# Shaping a Minibinder for an RNA Pseudouridylate Synthase

The target is an RNA pseudouridylate synthase from Eubacteriales, possibly a single domain of the enzyme. The binder is a helical miniprotein of 63 residues.

Target sequence: MNLLYEDKDILVVEKPAGIPVETSRIGSKDMVSLLRNHLAETVKNPQDGIPYLGMIHRLDQPVQGVMVFAKNPKAAASLSKEIAQNEMKKTYLAVVEGKAKEAETLTDFLLKDGRTNTSRKVPKGTKGAKEARLSYECLKILETPDPGQPVLSLVRIHLFTGRHHQIRVQMASAGLPLYGDRKYNPVSAGPTLALCAFELTFRHPSTRKSMTFSCQPAGEIFRRF

Starting binder: SDEEYFRAVAKKSGYFTEKQIRNILAAARREGGTRRARVRVLRRVLKARDIPLRFFEPWLARR

Backbone model:
Amino acid sequence: MNLLYEDKDILVVEKPAGIPVETSRIGSKDMVSLLRNHLAETVKNPQDGIPYLGMIHRLDQPVQGVMVFAKNPKAAASLSKEIAQNEMKKTYLAVVEGKAKEAETLTDFLLKDGRTNTSRKVPKGTKGAKEARLSYECLKILETPDPGQPVLSLVRIHLFTGRHHQIRVQMASAGLPLYGDRKYNPVSAGPTLALCAFELTFRHPSTRKSMTFSCQPAGEIFRRF
Amino acid sequence: SDEEYFRAVAKKSGYFTEKQIRNILAAARREGGTRRARVRVLRRVLKARDIPLRFFEPWLARR
Repeated sequence: MNLLYEDKDILVVEKPAGIPVETSRIGSKDMVSLLRNHLAETVKNPQDGIPYLGMIHRLDQPVQGVMVFAKNPKAAASLSKEIAQNEMKKTYLAVVEGKAKEAETLTDFLLKDGRTNTSRKVPKGTKGAKEARLSYECLKILETPDPGQPVLSLVRIHLFTGRHHQIRVQMASAGLPLYGDRKYNPVSAGPTLALCAFELTFRHPSTRKSMTFSCQPAGEIFRRF
Repeated sequence: SDEEYFRAVAKKSGYFTEKQIRNILAAARREGGTRRARVRVLRRVLKARDIPLRFFEPWLARR
């Protein structure tokens, strides 16, 4: 766990790939437990318990990236309101298989299947479906002369909604499945999902100052660009 | 009861949700439903999540 910023109201961290944000599985590690351990370092009397930690948003288990947590209920309410009003700016970096367009906005309707823990694109008006919107721009195309390897595109993604597996489903449905995505691109040669929550911008809960935090994508494939 | 005391300590610790507490107790019931089973399950959970034992000492120290 890499701690990027902390004050009395918020914690900003980089989540490594492979750890869930929160899991009900009692024998598994999650980010919330690690952060609670961090807060526990200031506790003198264990019978008082650890300080408040509020979860504001989630990243998928295989996704590396920047996250913000609240350290009191007022901060949690403020940050949650920003998410509800689309004021928290979320930027991702991804490697997709295929030649991406220079830029594109994708608007789809996604339906979550809780049985398989997957999502899929469905027609507008499908019962239970939710609108999902993102835009991307292609930063670089890595063409290969080897006929056994797909063309790869590095894309920057601006996320306007936060639906379950949104980027993974929308990009796959657009013919640009993510490199290393076991669920939506099972034939990929990639060992790990090439998706990073690269940058997060929000207003501080108390000072109202705009804050931006970023991380460097760790996946080996990103170094090819 | 031992289960009720565990619930109180676990909740006050701030480390577990009500659902996670239920899951710990359910796992302990599958492993025999004794205090020994609850201690074993708890220690396994604490280790897996890097949670300090000291927040559970009031319950762990009982005999």

The site on the target comprises a loop from Glu22 to Asp30, a helix presenting Ser33, Arg36, Asn37 and Ala40, and a stretch from Val43 to Ile50. The binder meets it with four helices and their connecting loops.

All structures and binding effects here are computed, not measured, and may be mistaken. Each step alters the best design so far, called the incumbent, and is compared with it.

## 1. Phe55→Leu

Phe55→Leu probably binds more loosely than the incumbent, here the starting design. From the binder's fourth helix, Phe55 rests against target Ala40, Val43, Pro46, Gly49 and Ile50. With leucine, no reliable complex emerges. Leucine is also hydrophobic, but it may be too small to cover this broad patch. Phenylalanine stays.

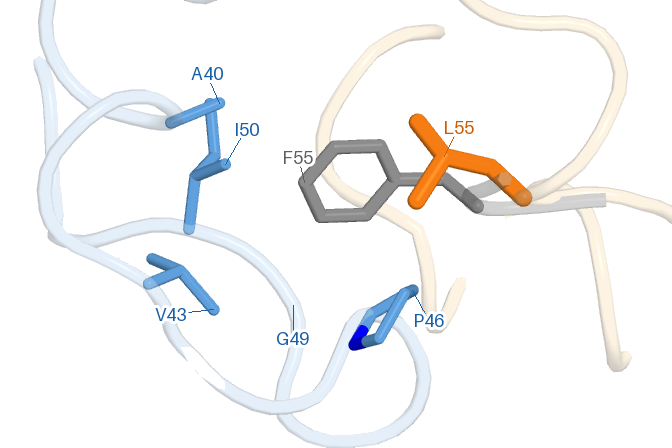
Phe55→Leu beside target Ala40, Val43, Pro46, Gly49 and Ile50, with the old side chain gray, the new one orange and target residues blue. Here and below, any dashes link polar atoms that lie close in one sampled model; only those that persist from model to model count as bonds in the text.

## 2. Tyr15→Phe

Tyr15→Phe is predicted to strengthen binding greatly, and the variant becomes the incumbent. In the binder's first loop, tyrosine lies against target Arg36 and Ile50 and hydrogen-bonds to Asn37. Phenylalanine gives up that bond, retains the packing and a backbone hydrogen bond to Arg36, and adds Ala40. The hydroxyl may cost more to strip of water than its bond repays. Nearby, binder Lys12 now meets target Asp48.

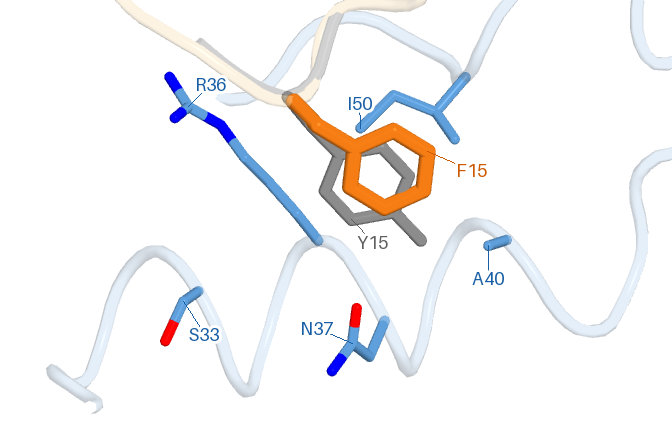
Tyr15→Phe with target Ser33, Arg36, Asn37, Ala40 and Ile50.

## 3. Gly14→Phe

Under Gly14→Phe, interaction with the target is expected to be strongly disfavored. This loop position keeps its backbone bond to target Arg36 and gains packing on Gly49 and Ile50, although binder Lys12 leaves Asp48. Glycine permits backbone angles that other residues resist, so loop strain may outweigh the added contact. Glycine is retained.

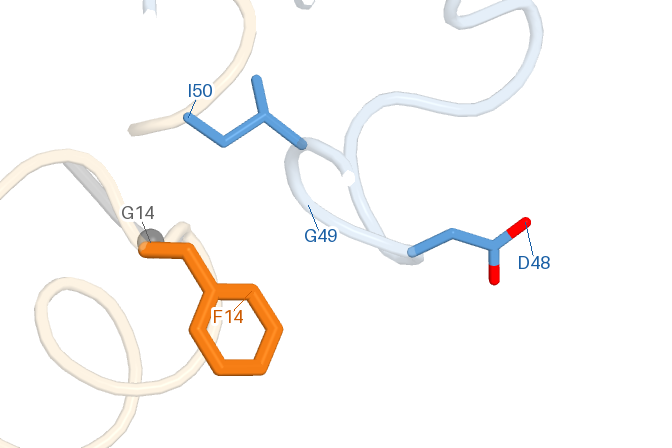
Gly14→Phe near target Asp48, Gly49 and Ile50.

## 4. Arg7→Glu and Asn23→Arg

With Arg7→Glu and Asn23→Arg present, the binder's hold is predicted to tighten, and both are carried forward. Position 7, in the first helix, has no lasting target contact either way. In the second helix, Asn23 hydrogen-bonds to the backbone of target Ser24, whereas arginine lies along Ser24 and Ile26. Its long aliphatic stem plausibly suits that loop, but the two changes cannot be credited separately.

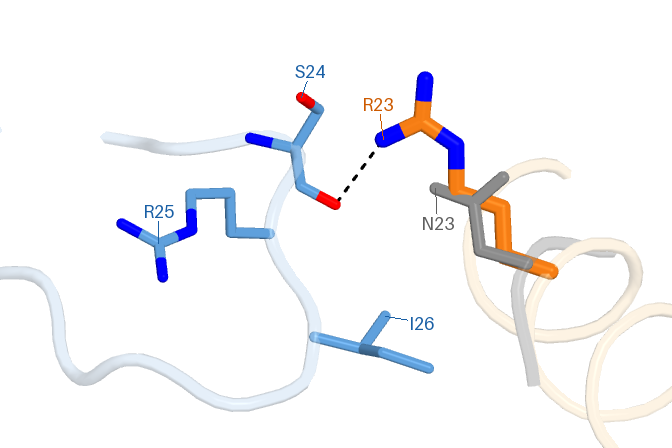
Asn23→Arg beside target Ser24, Arg25 and Ile26.

## 5. Phe15→Leu and Arg23→Gln

The pairing of Phe15→Leu with Arg23→Gln is modelled as highly unfavorable and is dropped. Leucine still reaches target Arg36 and Ile50, but loses Ala40 and the backbone bond to Arg36. Glutamine stays on target Ile26 and trades packing on Ser24 for a bond to its backbone. Binder Asp50 also loses its salt bridge to target Lys29. Either shorter side chain may cover too little surface.

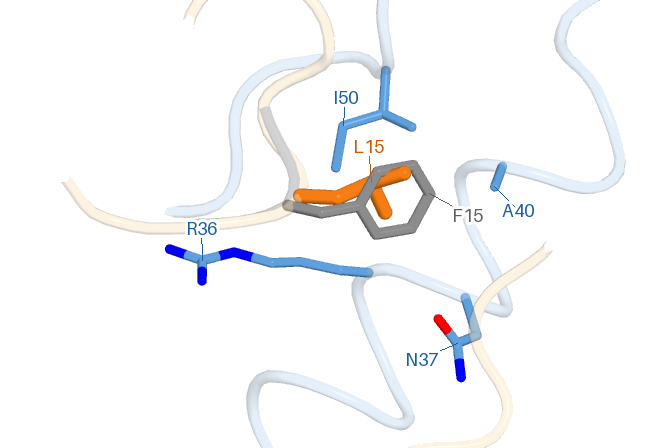
Phe15→Leu with target Arg36, Asn37, Ala40 and Ile50.

## 6. Ser13→Tyr and Arg23→Lys

Introduced into the incumbent, Ser13→Tyr and Arg23→Lys loosen predicted binding sharply, and neither is kept. At the end of the first helix, Tyr13 preserves serine's main-chain bond with target Ile50 and adds packing on Pro46 and Gln47. Lysine packs much as arginine does and hydrogen-bonds to target Ser24. However, binder Phe15 loses its bond to Arg36, and binder Arg49 its bond to Ile26, suggesting a disturbed fit.

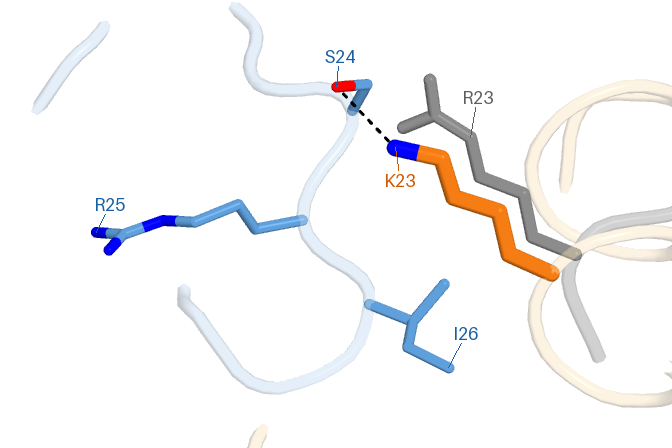
Arg23→Lys beside target Ser24, Arg25 and Ile26.

## 7. Arg49→Ile and Phe55→Arg

Arg49→Ile with Phe55→Arg is probably far looser than the incumbent, which stands. Arg49, in the binder's third helix, hydrogen-bonds to the backbone of target Arg25, Ile26 and Ser28 and forms a salt bridge with Asp30. Isoleucine's side chain can do neither, while Arg55 would bring charge to a nonpolar patch. Either could explain why no credible bound arrangement is found.

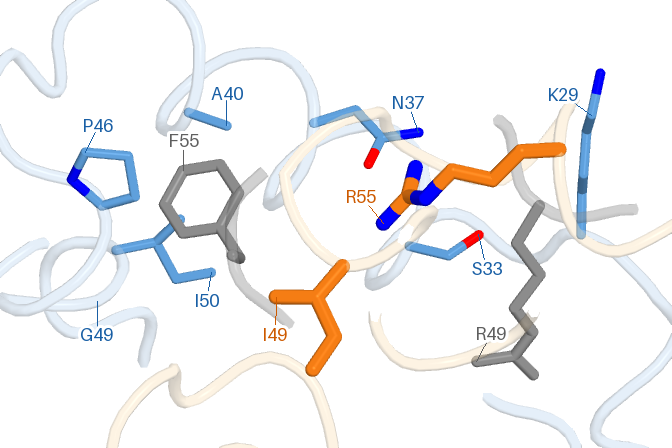
Arg49→Ile and Phe55→Arg laid onto the earlier design's pose, near target Lys29, Ser33, Asn37, Ala40, Pro46 and Ile50.

## 8. Phe15→Thr and Phe16→Tyr

The calculations predict that Phe15→Thr and Phe16→Tyr weaken binding severely, so both are discarded. The variant has no dependable placement. Threonine is small and polar, and seems unlikely to replace a ring spanning target Arg36, Ala40 and Ile50. Binder Phe16 only grazes Arg36, though a hydroxyl there could also do harm.

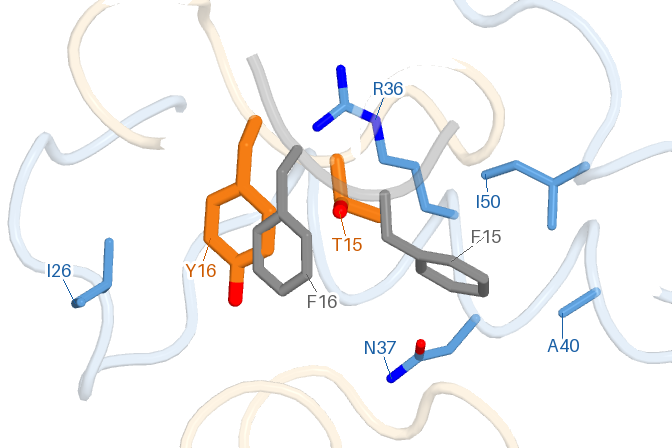
Phe15→Thr and Phe16→Tyr laid onto the earlier design's pose, near target Ile26, Arg36, Asn37, Ala40 and Ile50.

## 9. Ser13→Glu and Pro58→Tyr

Under Ser13→Glu and Pro58→Tyr, association is expected to be heavily disfavored, and the incumbent remains. Glu13 keeps the main-chain bond with target Ile50. In the fourth helix, Pro58 brushes target Gln47, while tyrosine finds no regular partner. As in step 6, binder Phe15 loses its bond to Arg36, hinting that larger residues at position 13 unsettle the adjoining loop.

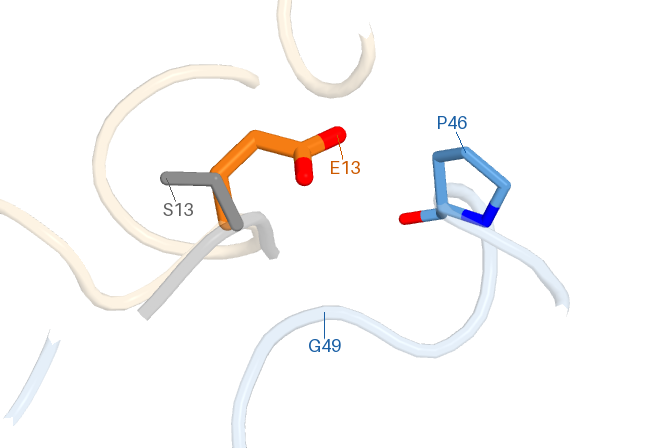
Ser13→Glu near target Pro46 and Gly49.

## 10. Val45→Thr and Phe55→Ile

With Val45→Thr and Phe55→Ile in place, the modelled hold loosens markedly, and the pair is set aside. No convincing complex forms. Val45, in the third helix, packs against target Ile26, where threonine would offer a hydroxyl in place of a methyl. Isoleucine at 55, like leucine, lacks a broad aromatic face. Both halves of the interface may suffer.

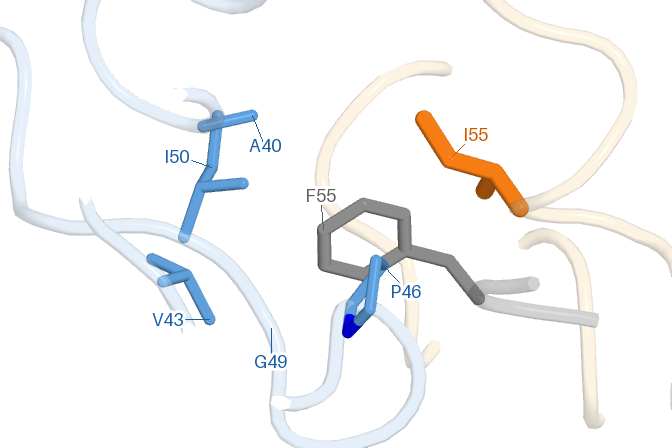
Phe55→Ile beside target Ala40, Val43, Pro46, Gly49 and Ile50.

## 11. Asp50→Asn and Ile51→Tyr

Asp50→Asn with Ile51→Tyr has no appreciable predicted effect, so the incumbent is unchanged. Both lie in the loop after the third helix. Asparagine forfeits the salt bridge to target Lys29 but keeps the backbone bond to Asn37. Tyrosine packs on target Ser33 and Asn37, where isoleucine makes only glancing contact with Asn37. Loss and gain may cancel, or both may be minor.

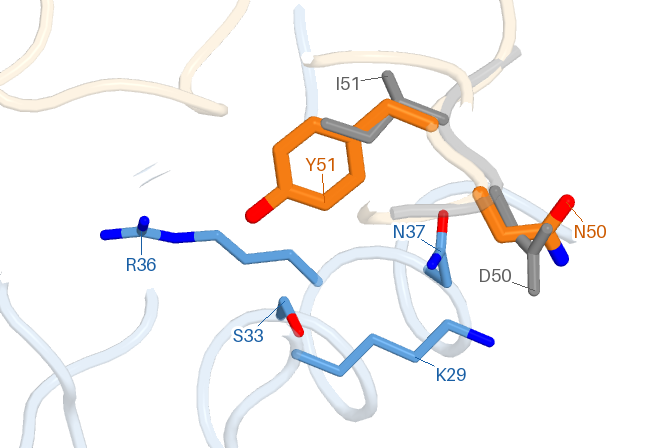
Asp50→Asn and Ile51→Tyr with target Lys29, Ser33, Arg36 and Asn37.

## 12. Ala48→Asp and Phe55→Tyr

Built into the incumbent, Ala48→Asp and Phe55→Tyr substantially loosen computed binding and are not retained. Asp48, in the third helix, still meets target Gly27, and Tyr55 covers the same patch as phenylalanine. Yet binder Arg49 loses packing on Ile26 and Ser33, and binder Arg54 its bond to Ala40. Burying a carboxylate or hydroxyl without a polar partner may be the cost.

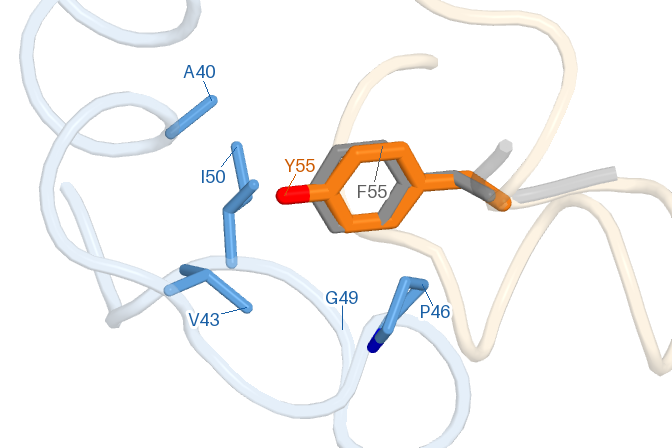
Phe55→Tyr beside target Ala40, Val43, Pro46, Gly49 and Ile50.

## 13. Glu57→Arg

Glu57→Arg is probably indistinguishable from the incumbent in binding and is not adopted. Neither residue at this fourth-helix position engages the target consistently, which likely explains why reversing the charge matters so little. Binder Phe15 gains contact with target Asn37, without evident benefit.

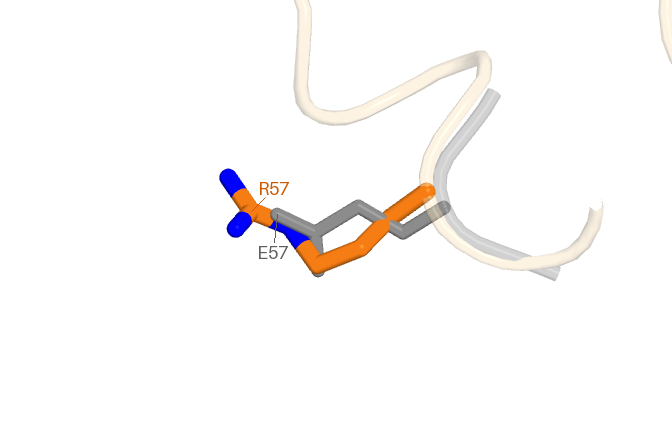
Glu57→Arg, with no target residue close enough to be drawn.

## 14. Glu18→Lys

Glu18→Lys is predicted to leave binding essentially unchanged, so glutamate stays. This second-helix position makes no persistent target contact with either charge, and presumably faces solvent.

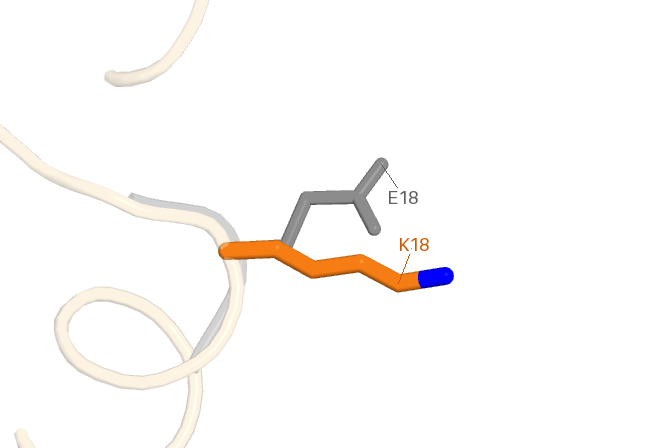
Glu18→Lys, with no target residue near enough to show.

## 15. Lys12→His, Val45→Trp and Asp50→Trp

Under Lys12→His, Val45→Trp and Asp50→Trp, interaction is expected to be much disfavored, and none is kept. The original residues meet target Asp48, Ile26 and Lys29 respectively, but the variant cannot be placed with certainty. Two bulky indoles may crowd the target loop. Lost charge at 50 seems an insufficient explanation, given step 11.

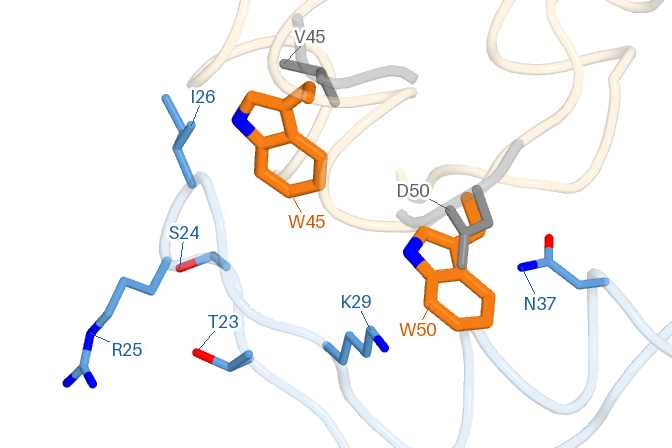
Asp50→Trp and Val45→Trp near target Thr23, Ser24, Arg25, Ile26, Lys29 and Asn37.

## 16. Gly14→Tyr and Arg49→Trp

With Gly14→Tyr and Arg49→Trp present, the predicted hold weakens drastically, and the incumbent persists. Again no trustworthy complex appears. Gly14 only skims target Arg36 and Ile50, but a ring there is already unfavorable in step 3. Tryptophan at 49 cannot reproduce arginine's spread of backbone bonds or its salt bridge with target Asp30. Both changes are plausible causes.

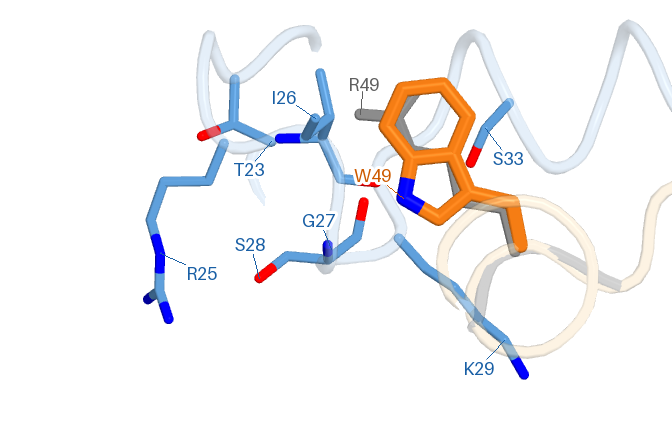
Arg49→Trp laid onto the earlier design's pose, near target Thr23, Arg25, Ile26, Gly27, Ser28, Lys29 and Ser33.

## 17. Ala10→Leu, Pro52→Asp and Pro58→Ala

Ala10→Leu, Pro52→Asp and Pro58→Ala are together modelled as favorable, giving a new incumbent. None of the new residues touches the target steadily, and the prolines' faint contacts with target Asn37 and Gln47 disappear. Binder Lys19 and Gln20 gain packing on target Ser24, and binder Arg54 bonds to the backbone of Val43, while binder Arg49 loosens from Ile26. Similar shifts accompany step 9, so contacts do not explain the gain. Better helix formation or internal packing might.

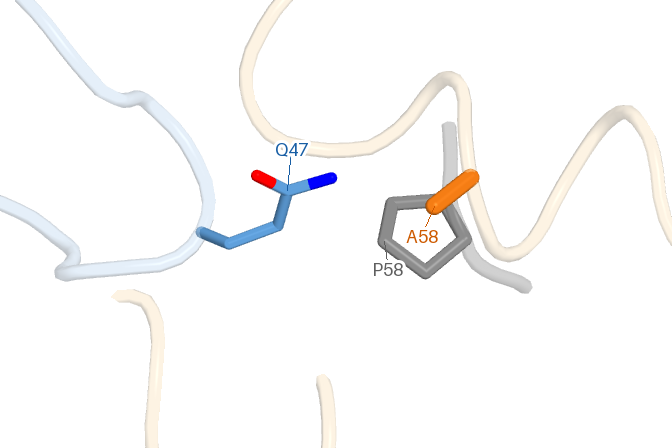
Pro58→Ala near target Gln47.

## 18. Phe15→Ala and Ala27→Tyr

Placed in the incumbent, Phe15→Ala and Ala27→Tyr loosen predicted binding considerably and are rejected. Alanine scarcely reaches target Arg36 and Ile50, and loses Ala40 and the backbone bond. In the second helix, Tyr27 turns a marginal contact with target Ile26 into packing, but binder Lys19 and Gln20 leave Ser24. The new ring apparently does not make up for these losses.

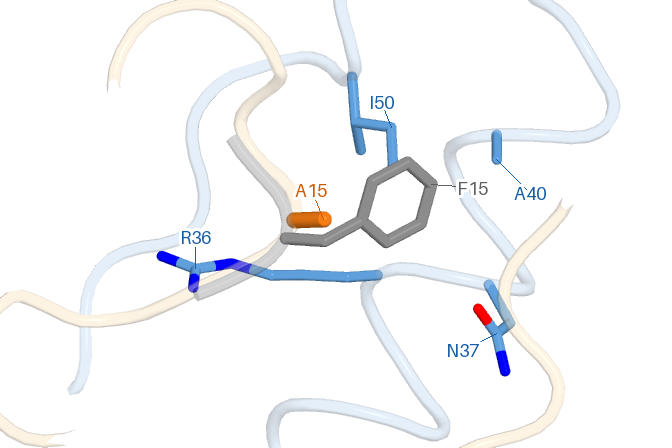
Phe15→Ala with target Arg36, Asn37, Ala40 and Ile50.

## The resulting design

The best design comes from step 17 and carries Arg7→Glu, Ala10→Leu, Tyr15→Phe, Asn23→Arg, Pro52→Asp and Pro58→Ala. It is predicted to bind far better than the start, with a confidently modelled interface.

Final binder: SDEEYFEAVLKKSGFFTEKQIRRILAAARREGGTRRARVRVLRRVLKARDIDLRFFEAWLARR

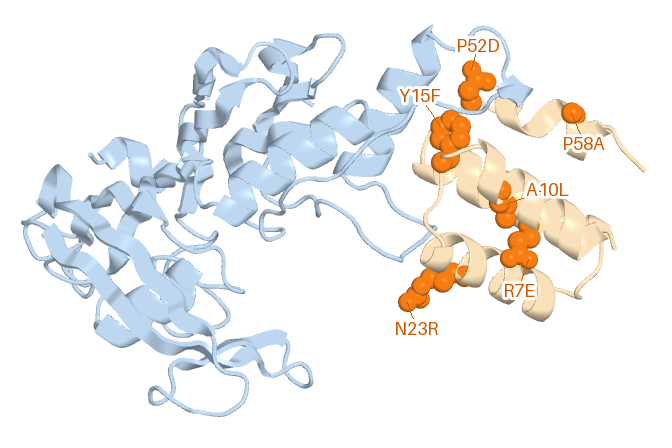
The whole final complex, with the target pale blue, the binder pale orange and side chains that differ from the start as orange spheres.

## What this target wants

The predictions favor phenylalanine at binder positions 15 and 55, the first against target Arg36, Ala40 and Ile50, the second across the patch from Ala40 to Ile50. Every variant with a smaller or more polar residue at either position fares worse, although only Tyr15 and Leu55 are compared in isolation. Beside Phe15, they favor a small serine at 13 and glycine at 14, whose backbones bond to target Ile50 and Arg36.

At the target's other loop, the favored design surrounds Ile26 with binder Gln20, Arg23, Ile24 and Val45, and sets a small Ala48 against Gly27. Binder Arg49 bonds to that loop's backbone and pairs with target Asp30, while binder Arg54 bonds to the backbone of Ala40 and Val43. Support for these choices comes from contacts and combined changes, so it is less direct.

Charge appears flexible at binder positions 18 and 57, and perhaps 50. The predictions argue against bulk at 13, 14 and 45, polar groups on the nonpolar contacts, and hydrophobic replacements for Arg49, and they show that added contacts alone are a poor guide to a better fit.